The target was a UPF0033 domain-containing protein from unclassified Nitrospirota.

Target sequence: MRLDVKPDATVDTRGTYCPMPIVLAKQAIEKLAEGSVLQVFSDDDGVLKDFPDWCARTGHEYLGTVEEDGEYRSLIRRR

Starting antibody Fv, numbered sequentially along each chain: VH: EVQLVESGGVLVKPGGSLKLSCAASGFTFSSSKMSWVRQTPEKRLEWVATILASGRTAYYTDDVKGRFTVSRDNARNNLFLQMSHLRSEDTGIYYCSRDDKKLAPTFWGRGTTLTVSS VL: DIQMTQSPTSLSVSVGETVTITCRISENIYNNLAWYQQKEGKSPQLLVYAASNLEDGVPSRFSGSGSGTQYSLKINSLQSEDFGNYYCQHNVLAPYTFGGGTKVEIK

Here is the predicted structure of the unmutated complex.
Amino acid sequence: MRLDVKPDATVDTRGTYCPMPIVLAKQAIEKLAEGSVLQVFSDDDGVLKDFPDWCARTGHEYLGTVEEDGEYRSLIRRR
Amino acid sequence: EVQLVESGGVLVKPGGSLKLSCAASGFTFSSSKMSWVRQTPEKRLEWVATILASGRTAYYTDDVKGRFTVSRDNARNNLFLQMSHLRSEDTGIYYCSRDDKKLAPTFWGRGTTLTVSS
Amino acid sequence: DIQMTQSPTSLSVSVGETVTITCRISENIYNNLAWYQQKEGKSPQLLVYAASNLEDGVPSRFSGSGSGTQYSLKINSLQSEDFGNYYCQHNVLAPYTFGGGTKVEIK
Repeated sequence: MRLDVKPDATVDTRGTYCPMPIVLAKQAIEKLAEGSVLQVFSDDDGVLKDFPDWCARTGHEYLGTVEEDGEYRSLIRRR
Repeated sequence: EVQLVESGGVLVKPGGSLKLSCAASGFTFSSSKMSWVRQTPEKRLEWVATILASGRTAYYTDDVKGRFTVSRDNARNNLFLQMSHLRSEDTGIYYCSRDDKKLAPTFWGRGTTLTVSS
Repeated sequence: DIQMTQSPTSLSVSVGETVTITCRISENIYNNLAWYQQKEGKSPQLLVYAASNLEDGVPSRFSGSGSGTQYSLKINSLQSEDFGNYYCQHNVLAPYTFGGGTKVEIK
């Protein structure tokens, strides 16, 4: 499962709303080397659309999101 | 109709402990992010704590970390604030609030008054 | 922490006047700014969320504006029921701080 990939960095965006999960994820992933995996925690269900869309626009690889009780854990690989 | 009713505020001496409660009705409590906000005697508003819907994740303002614990009972629609090592600067009206997806608390309870004094 | 500076601290105005309250923030909050009204003896009530969206039931004489690090609440043609305290709050990241408040009172 692609979501069992070990992250190289984590950013916690819980307690924020649009556009903050993207803003914070972008800031964090720009500090990583190509091929590195960023884990993003969030509680805004908009990330289910916004992260895939953002990855499609930027070329980063969206590995997926696990949802549990209104909290989300997403993995994104820098490309 | 959304209702939030806080209770448990009393006079407590410095160093004391107290648990506040908030009874919720009129919405799906278990799906909502909940907060405690206090109002000082000078009328300043101070965010105290927020707890996410599951109850597993909570955030606190710095000056209450280690002294206050927010918790929730989703089966009984109750929000709690356990407070210890109370100080005079903790004096105020404590409100519980329901946050919604509009990025702000949309409903505030009526408040419960805590006084910390010798 | 994100610093919030709300001004003015108080206003003395007459019914029918237009009021503007300003909130300055120490860094970009991406429109994550709310305005609250608190009438004497009552709990705060939401007026505006996400900088410019009026909460359901709030009269259209209220409006929010701004972006980045500066936001304003405007009350056009102030009514007698509008006297009270007004607060801004950001919810970008914890701690979710409030402005210091603005007391709007009758002249």

Nothing was measured in a lab: structures were computed, and each effect was judged from the predicted interface.

The first design combined heavy-chain K33->F and K101->W. K33 had hydrogen-bonded to target Y17 and formed a salt bridge with target D43, while K101 only grazed Y17. Predicted affinity was far lower. The model could not place the antibody reliably, but losing the polar contacts of K33 was a plausible cause.

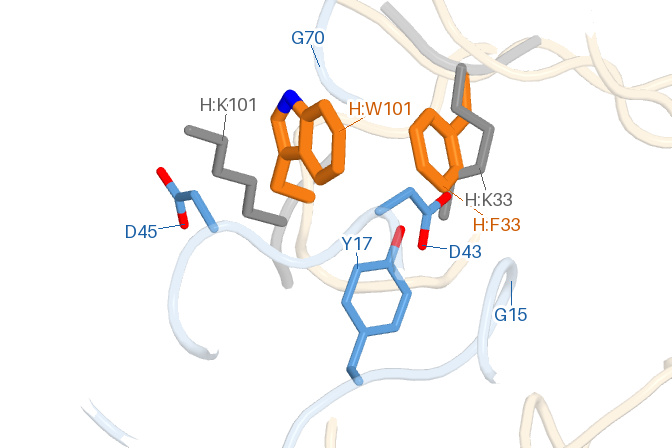
Heavy-chain K33->F and K101->W laid onto the earlier pose near target Y17, D43 and D45, with old side chains gray, new ones orange and target residues blue. Dashes in these pictures mark polar contacts in a single prediction; the text counts only contacts that most of the models share.

Next came heavy-chain T57->D and light-chain Y30->K. T57 had hydrogen-bonded to target R14 and E71, and Y30 had rested against target P19, M20 and V23. The pair was predicted to be strongly deleterious, and no dependable pose emerged. Aspartate may have repelled E71, and lysine probably suited the nonpolar patch poorly.

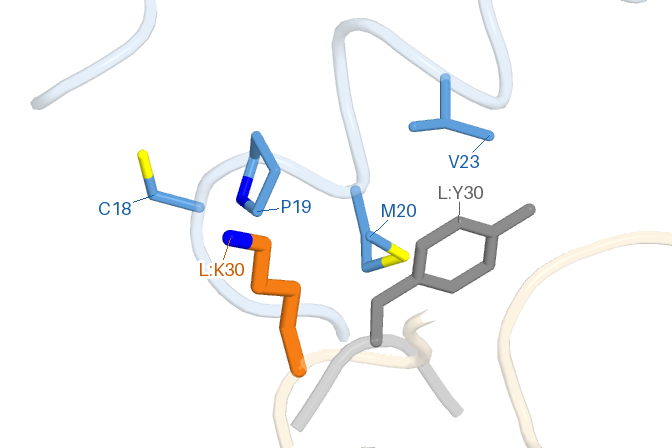
Light-chain Y30->K beside target P19, M20 and V23.

Heavy-chain K101->M replaced only the lysine that grazed target Y17. By the model, this design was less likely to bind. Its pose was too uncertain for contacts to explain why.

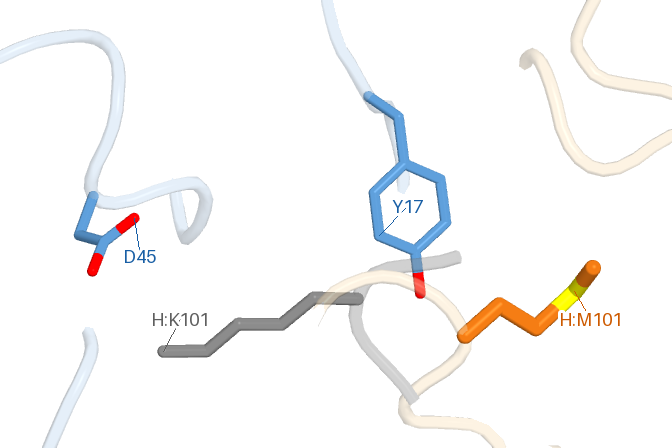
Heavy-chain K101->M near target Y17 and D45.

Heavy-chain Y59->R was paired with light-chain N32->H. Y59 had leaned on target R14, and N32 had brushed target Y17 through M20. The result was predicted to be neutral. R59 formed a salt bridge with target D12 but sat near the positive R14, while H32 lay against target Y17 and hydrogen-bonded to the Y17 and C18 backbone. Repulsion may have offset the gains.

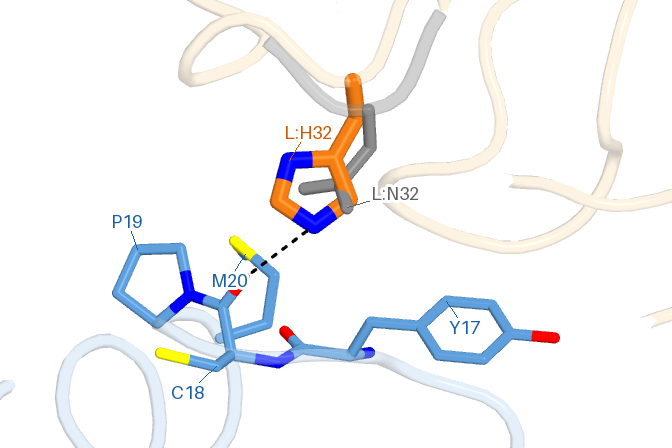
Light-chain N32->H beside target Y17, C18, P19 and M20.

Heavy-chain K33->P and L103->E came with light-chain L93->E. K33 had bonded to target Y17 and D43, whereas L103 only skimmed target Y17, and L93 target T16 and L24. Predicted affinity fell sharply, with no reliable pose. Proline could not supply the bonds of lysine, though either new negative charge may also have hurt.

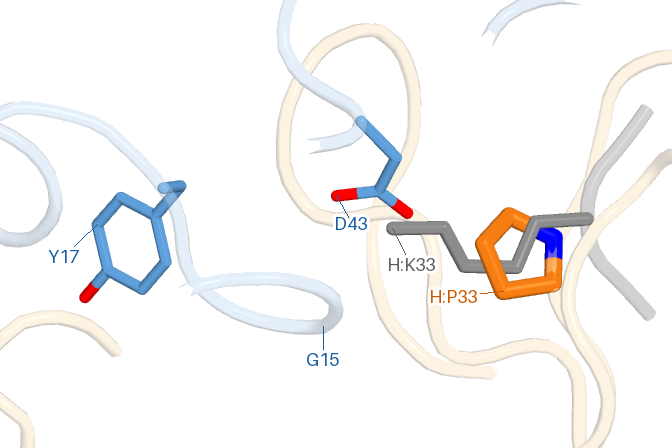
Heavy-chain K33->P near target G15, Y17 and D43.

The next design carried heavy-chain A53->I and light-chain N91->Y. A53 had made no stable contact, and N91 had lightly touched target G15, T16 and Y17. Predicted affinity was higher, and this became the baseline. I53 now fitted against target D69 and G70, and Y91 against target Y17. Both larger side chains plausibly filled gaps, but their contributions could not be separated.

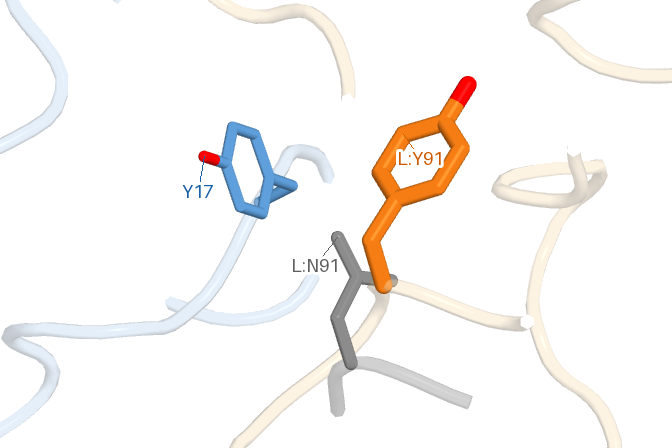
Light-chain N91->Y beside target Y17.

Light-chain Y30->N replaced a ring that covered target P19 and M20 in this baseline. The substitution was predicted to be deleterious. Asparagine kept only the P19 contact, suggesting that a small polar side chain covered too little of this nonpolar surface.

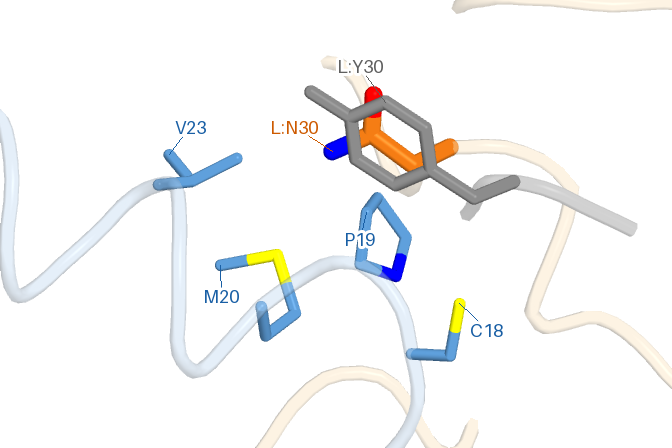
Light-chain Y30->N near target P19, M20 and V23.

Light-chain Y30->W replaced the same ring over target P19 and M20. Predicted affinity hardly moved, so tyrosine stayed. Tryptophan kept P19 and traded M20 for target V23; another large aromatic apparently gave comparable coverage.

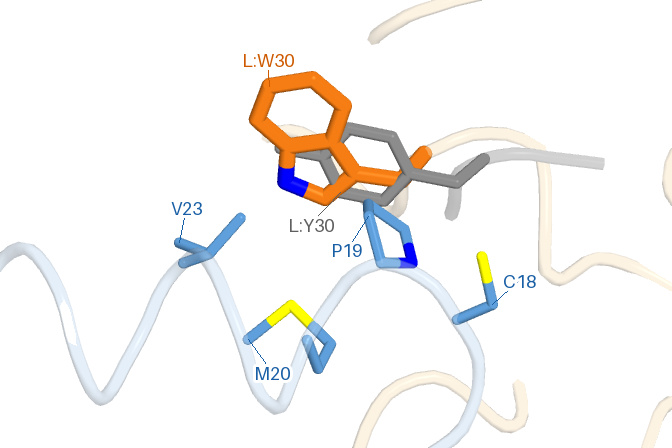
Light-chain Y30->W near target P19, M20 and V23.

Light-chain E55->A removed a CDR-L2 charge that had no lasting contact with the target. The model rated this design more likely to bind, making it the baseline. Alanine made no contact either. Elsewhere, heavy-chain Y59 gained packing against target G15, and heavy-chain L52 lost its packing against target R14, but these shifts did not clearly explain the gain.

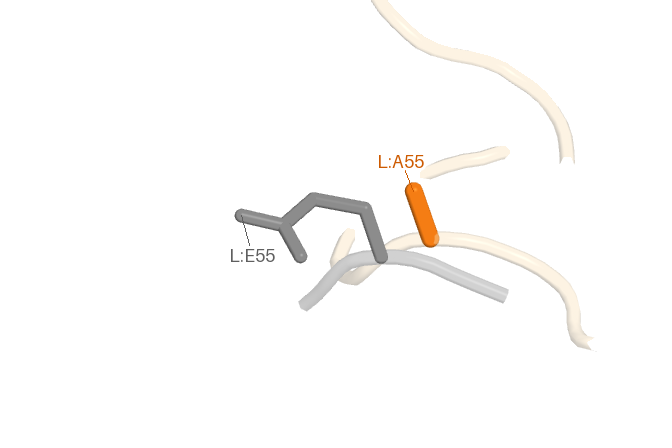
Light-chain E55->A, with no target residue close enough to draw.

Heavy-chain S54->G removed a side chain lying against target D69. It was predicted to be neutral and was not kept. Glycine scarcely reached D69, while heavy-chain R56 gained a salt bridge with target E68, so the serine contact seemed dispensable.

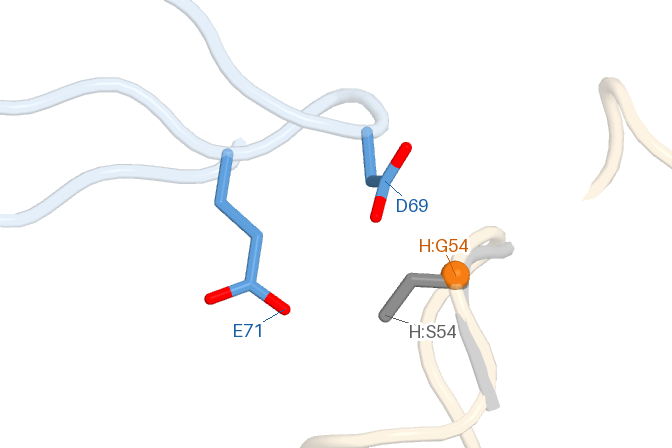
Heavy-chain S54->G near target D69 and E71.

Light-chain Y30->R and Y96->L changed two tyrosines, the first lying on target P19 and M20, the second hydrogen-bonded to the backbone of target G15. Binding became far less likely, by the model. R30 packed only against target V23, L96 lost contact, and heavy-chain K33 lost its bond to target Y17. Poorer nonpolar coverage and the missing Y96 hydroxyl could both have contributed.

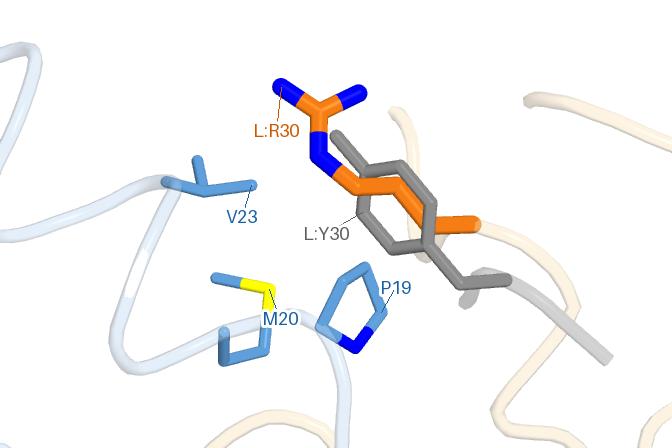
Light-chain Y30->R beside target P19, M20 and V23.

Heavy-chain I53->S joined light-chain Y30->A and L93->T. On the target, I53 had contacted D69 and G70, Y30 had covered P19 and M20, and L93 had grazed G15 and T16. Predicted affinity was much lower. S53 hydrogen-bonded to the D69 backbone, A30 kept only P19, and T93 remained peripheral. The new bond probably could not repay the packing lost at two sites.

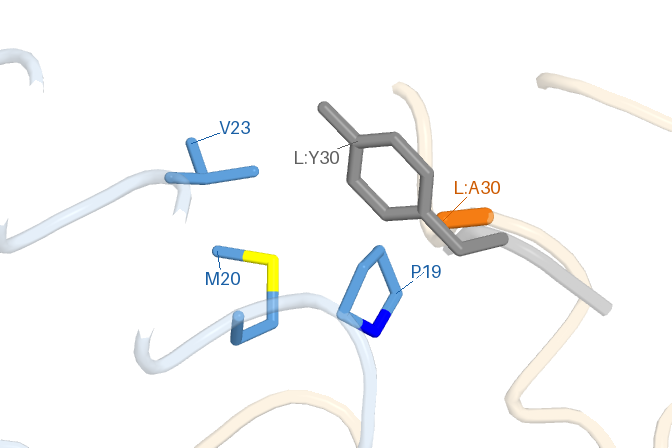
Light-chain Y30->A beside target P19, M20 and V23.

Heavy-chain S54->G and K101->M were then combined with light-chain A94->Y. S54 had lain against target D69, K101 by now formed a salt bridge with target D45, and A94 just reached target G15. The combination was predicted to be beneficial and became the baseline. G54 only brushed D69, M101 lay against target Y17 and hydrogen-bonded to it through its own backbone, and Y94 covered target R14 and G15. Heavy-chain Y59 also gained hydrogen bonds to target D12 and R14. The new ring was a tempting explanation, since the other substitutions had not helped singly, but it was never added alone, and methionine had been tested on an older baseline.

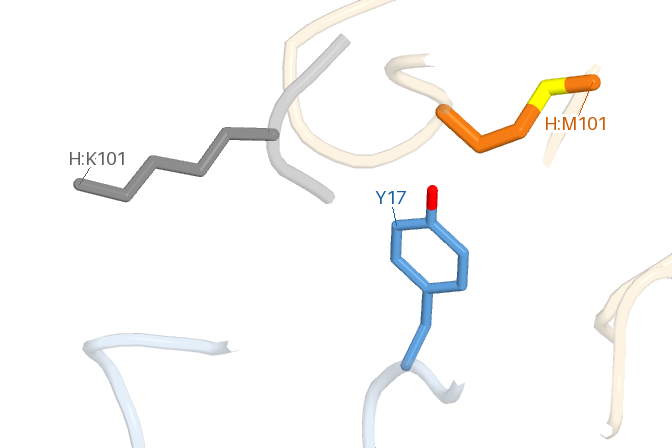
Heavy-chain K101->M beside target Y17, with the old binder laid onto the new pose.

Heavy-chain A58->T altered a residue without stable target contact. Predicted affinity was essentially unchanged, and the baseline stood. Threonine also stayed clear of the target, and new packing of heavy-chain T57 against target R14 apparently added little.

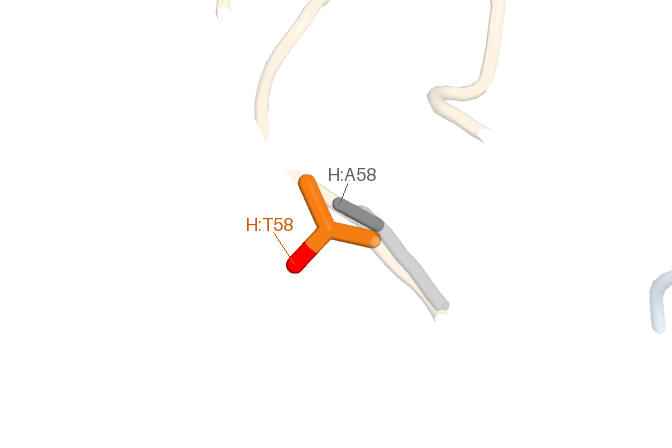
Heavy-chain A58->T, with no target residue close enough to draw.

Heavy-chain Y59->L accompanied light-chain Y30->L and Y96->L. Y59 had hydrogen-bonded to target D12 and R14, Y30 had covered target P19, M20 and V23, and Y96 had bonded to the target G15 backbone. The model found this design far less likely to bind and gave no trustworthy pose. Leucine offered neither ring nor hydroxyl, suggesting that hydrophobicity alone could not replace all three tyrosines.

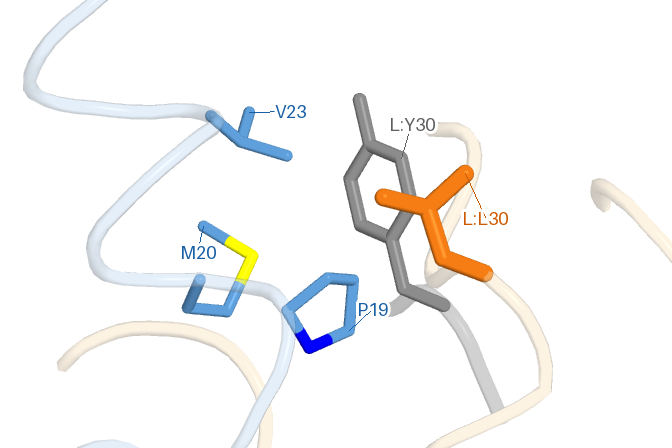
Light-chain Y30->L near target P19, M20 and V23.

Heavy-chain A58->T and A104->G changed two alanines, neither in steady contact with the target. Predicted affinity was lower. G104 grazed target Y17, while heavy-chain M101 and K102 both stopped packing against it. Because A58->T alone had been neutral, the likelier cause was glycine loosening CDR-H3.

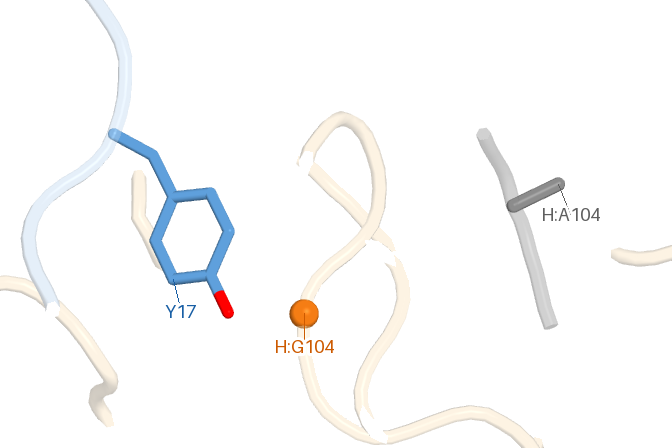
Heavy-chain A104->G near target Y17, with the old binder laid onto the new pose.

Heavy-chain S30->R and A58->T also changed two residues lacking steady target contact. This pair was predicted to be neutral and was not carried forward. Neither new side chain engaged the target, which probably explained the lack of effect.

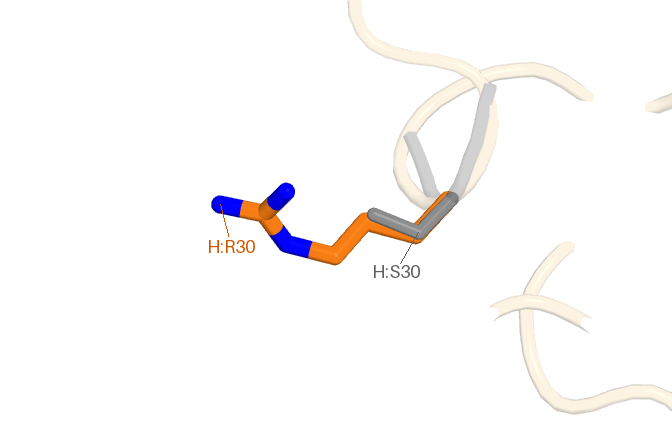
Heavy-chain S30->R, with no target residue close enough to draw.

Heavy-chain I53->H was tested with light-chain Y94->L. I53 had sat against target D69 and G70, and Y94 against target R14 and G15. Predicted affinity dropped steeply. H53 kept both contacts, but L94 kept only G15, and heavy-chain Y59 lost its hydrogen bonds to target D12 and R14. This pointed to disruption around R14, although histidine could have shared the blame.

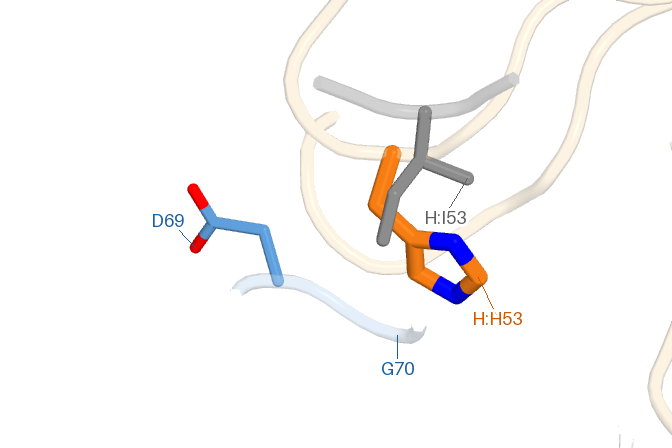
Heavy-chain I53->H beside target D69 and G70.

The best design carried heavy-chain A53->I, S54->G and K101->M with light-chain E55->A, N91->Y and A94->Y. Its interface was confidently modelled, and its predicted affinity was far higher than at the start.

Final sequence: VH: EVQLVESGGVLVKPGGSLKLSCAASGFTFSSSKMSWVRQTPEKRLEWVATILIGGRTAYYTDDVKGRFTVSRDNARNNLFLQMSHLRSEDTGIYYCSRDDMKLAPTFWGRGTTLTVSS VL: DIQMTQSPTSLSVSVGETVTITCRISENIYNNLAWYQQKEGKSPQLLVYAASNLADGVPSRFSGSGSGTQYSLKINSLQSEDFGNYYCQHYVLYPYTFGGGTKVEIK

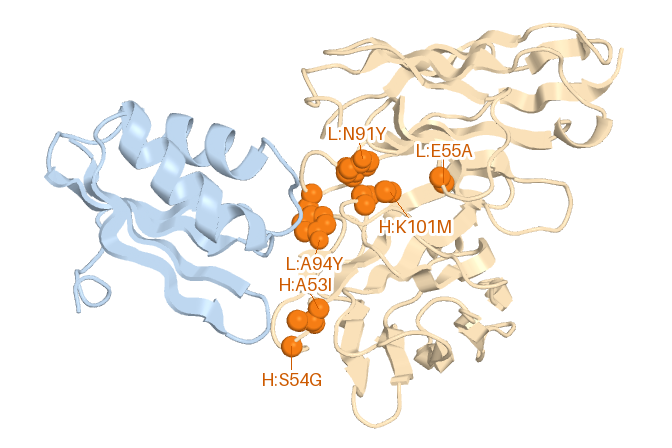
The final complex, with the target pale blue, the binder pale orange and substituted side chains as orange spheres.

Overall, the predictions favored aromatic coverage of the target from R14 to V23. That meant a large ring at light-chain position 30 over the nonpolar P19, M20 and V23 patch, light-chain Y91 against target Y17, light-chain Y94 over target R14 and G15, and light-chain Y96 hydrogen-bonded to the G15 backbone. Heavy-chain M101 and K102 added further packing around target Y17.

The acidic side of the target was best matched by positive charges: heavy-chain K33 for target D43, heavy-chain K102 for target D44 and D45, and heavy-chain R56 for target E68 and D69. The favored design also had nonpolar bulk at heavy-chain L52 and I53, and hydrogen-bonding side chains at heavy-chain T57 and Y59. The predictions argued against small or charged residues at light-chain position 30, replacing heavy-chain K33, exchanging the contacting tyrosines for leucine, and glycine at heavy-chain position 104, although most of those warnings came from combined substitutions.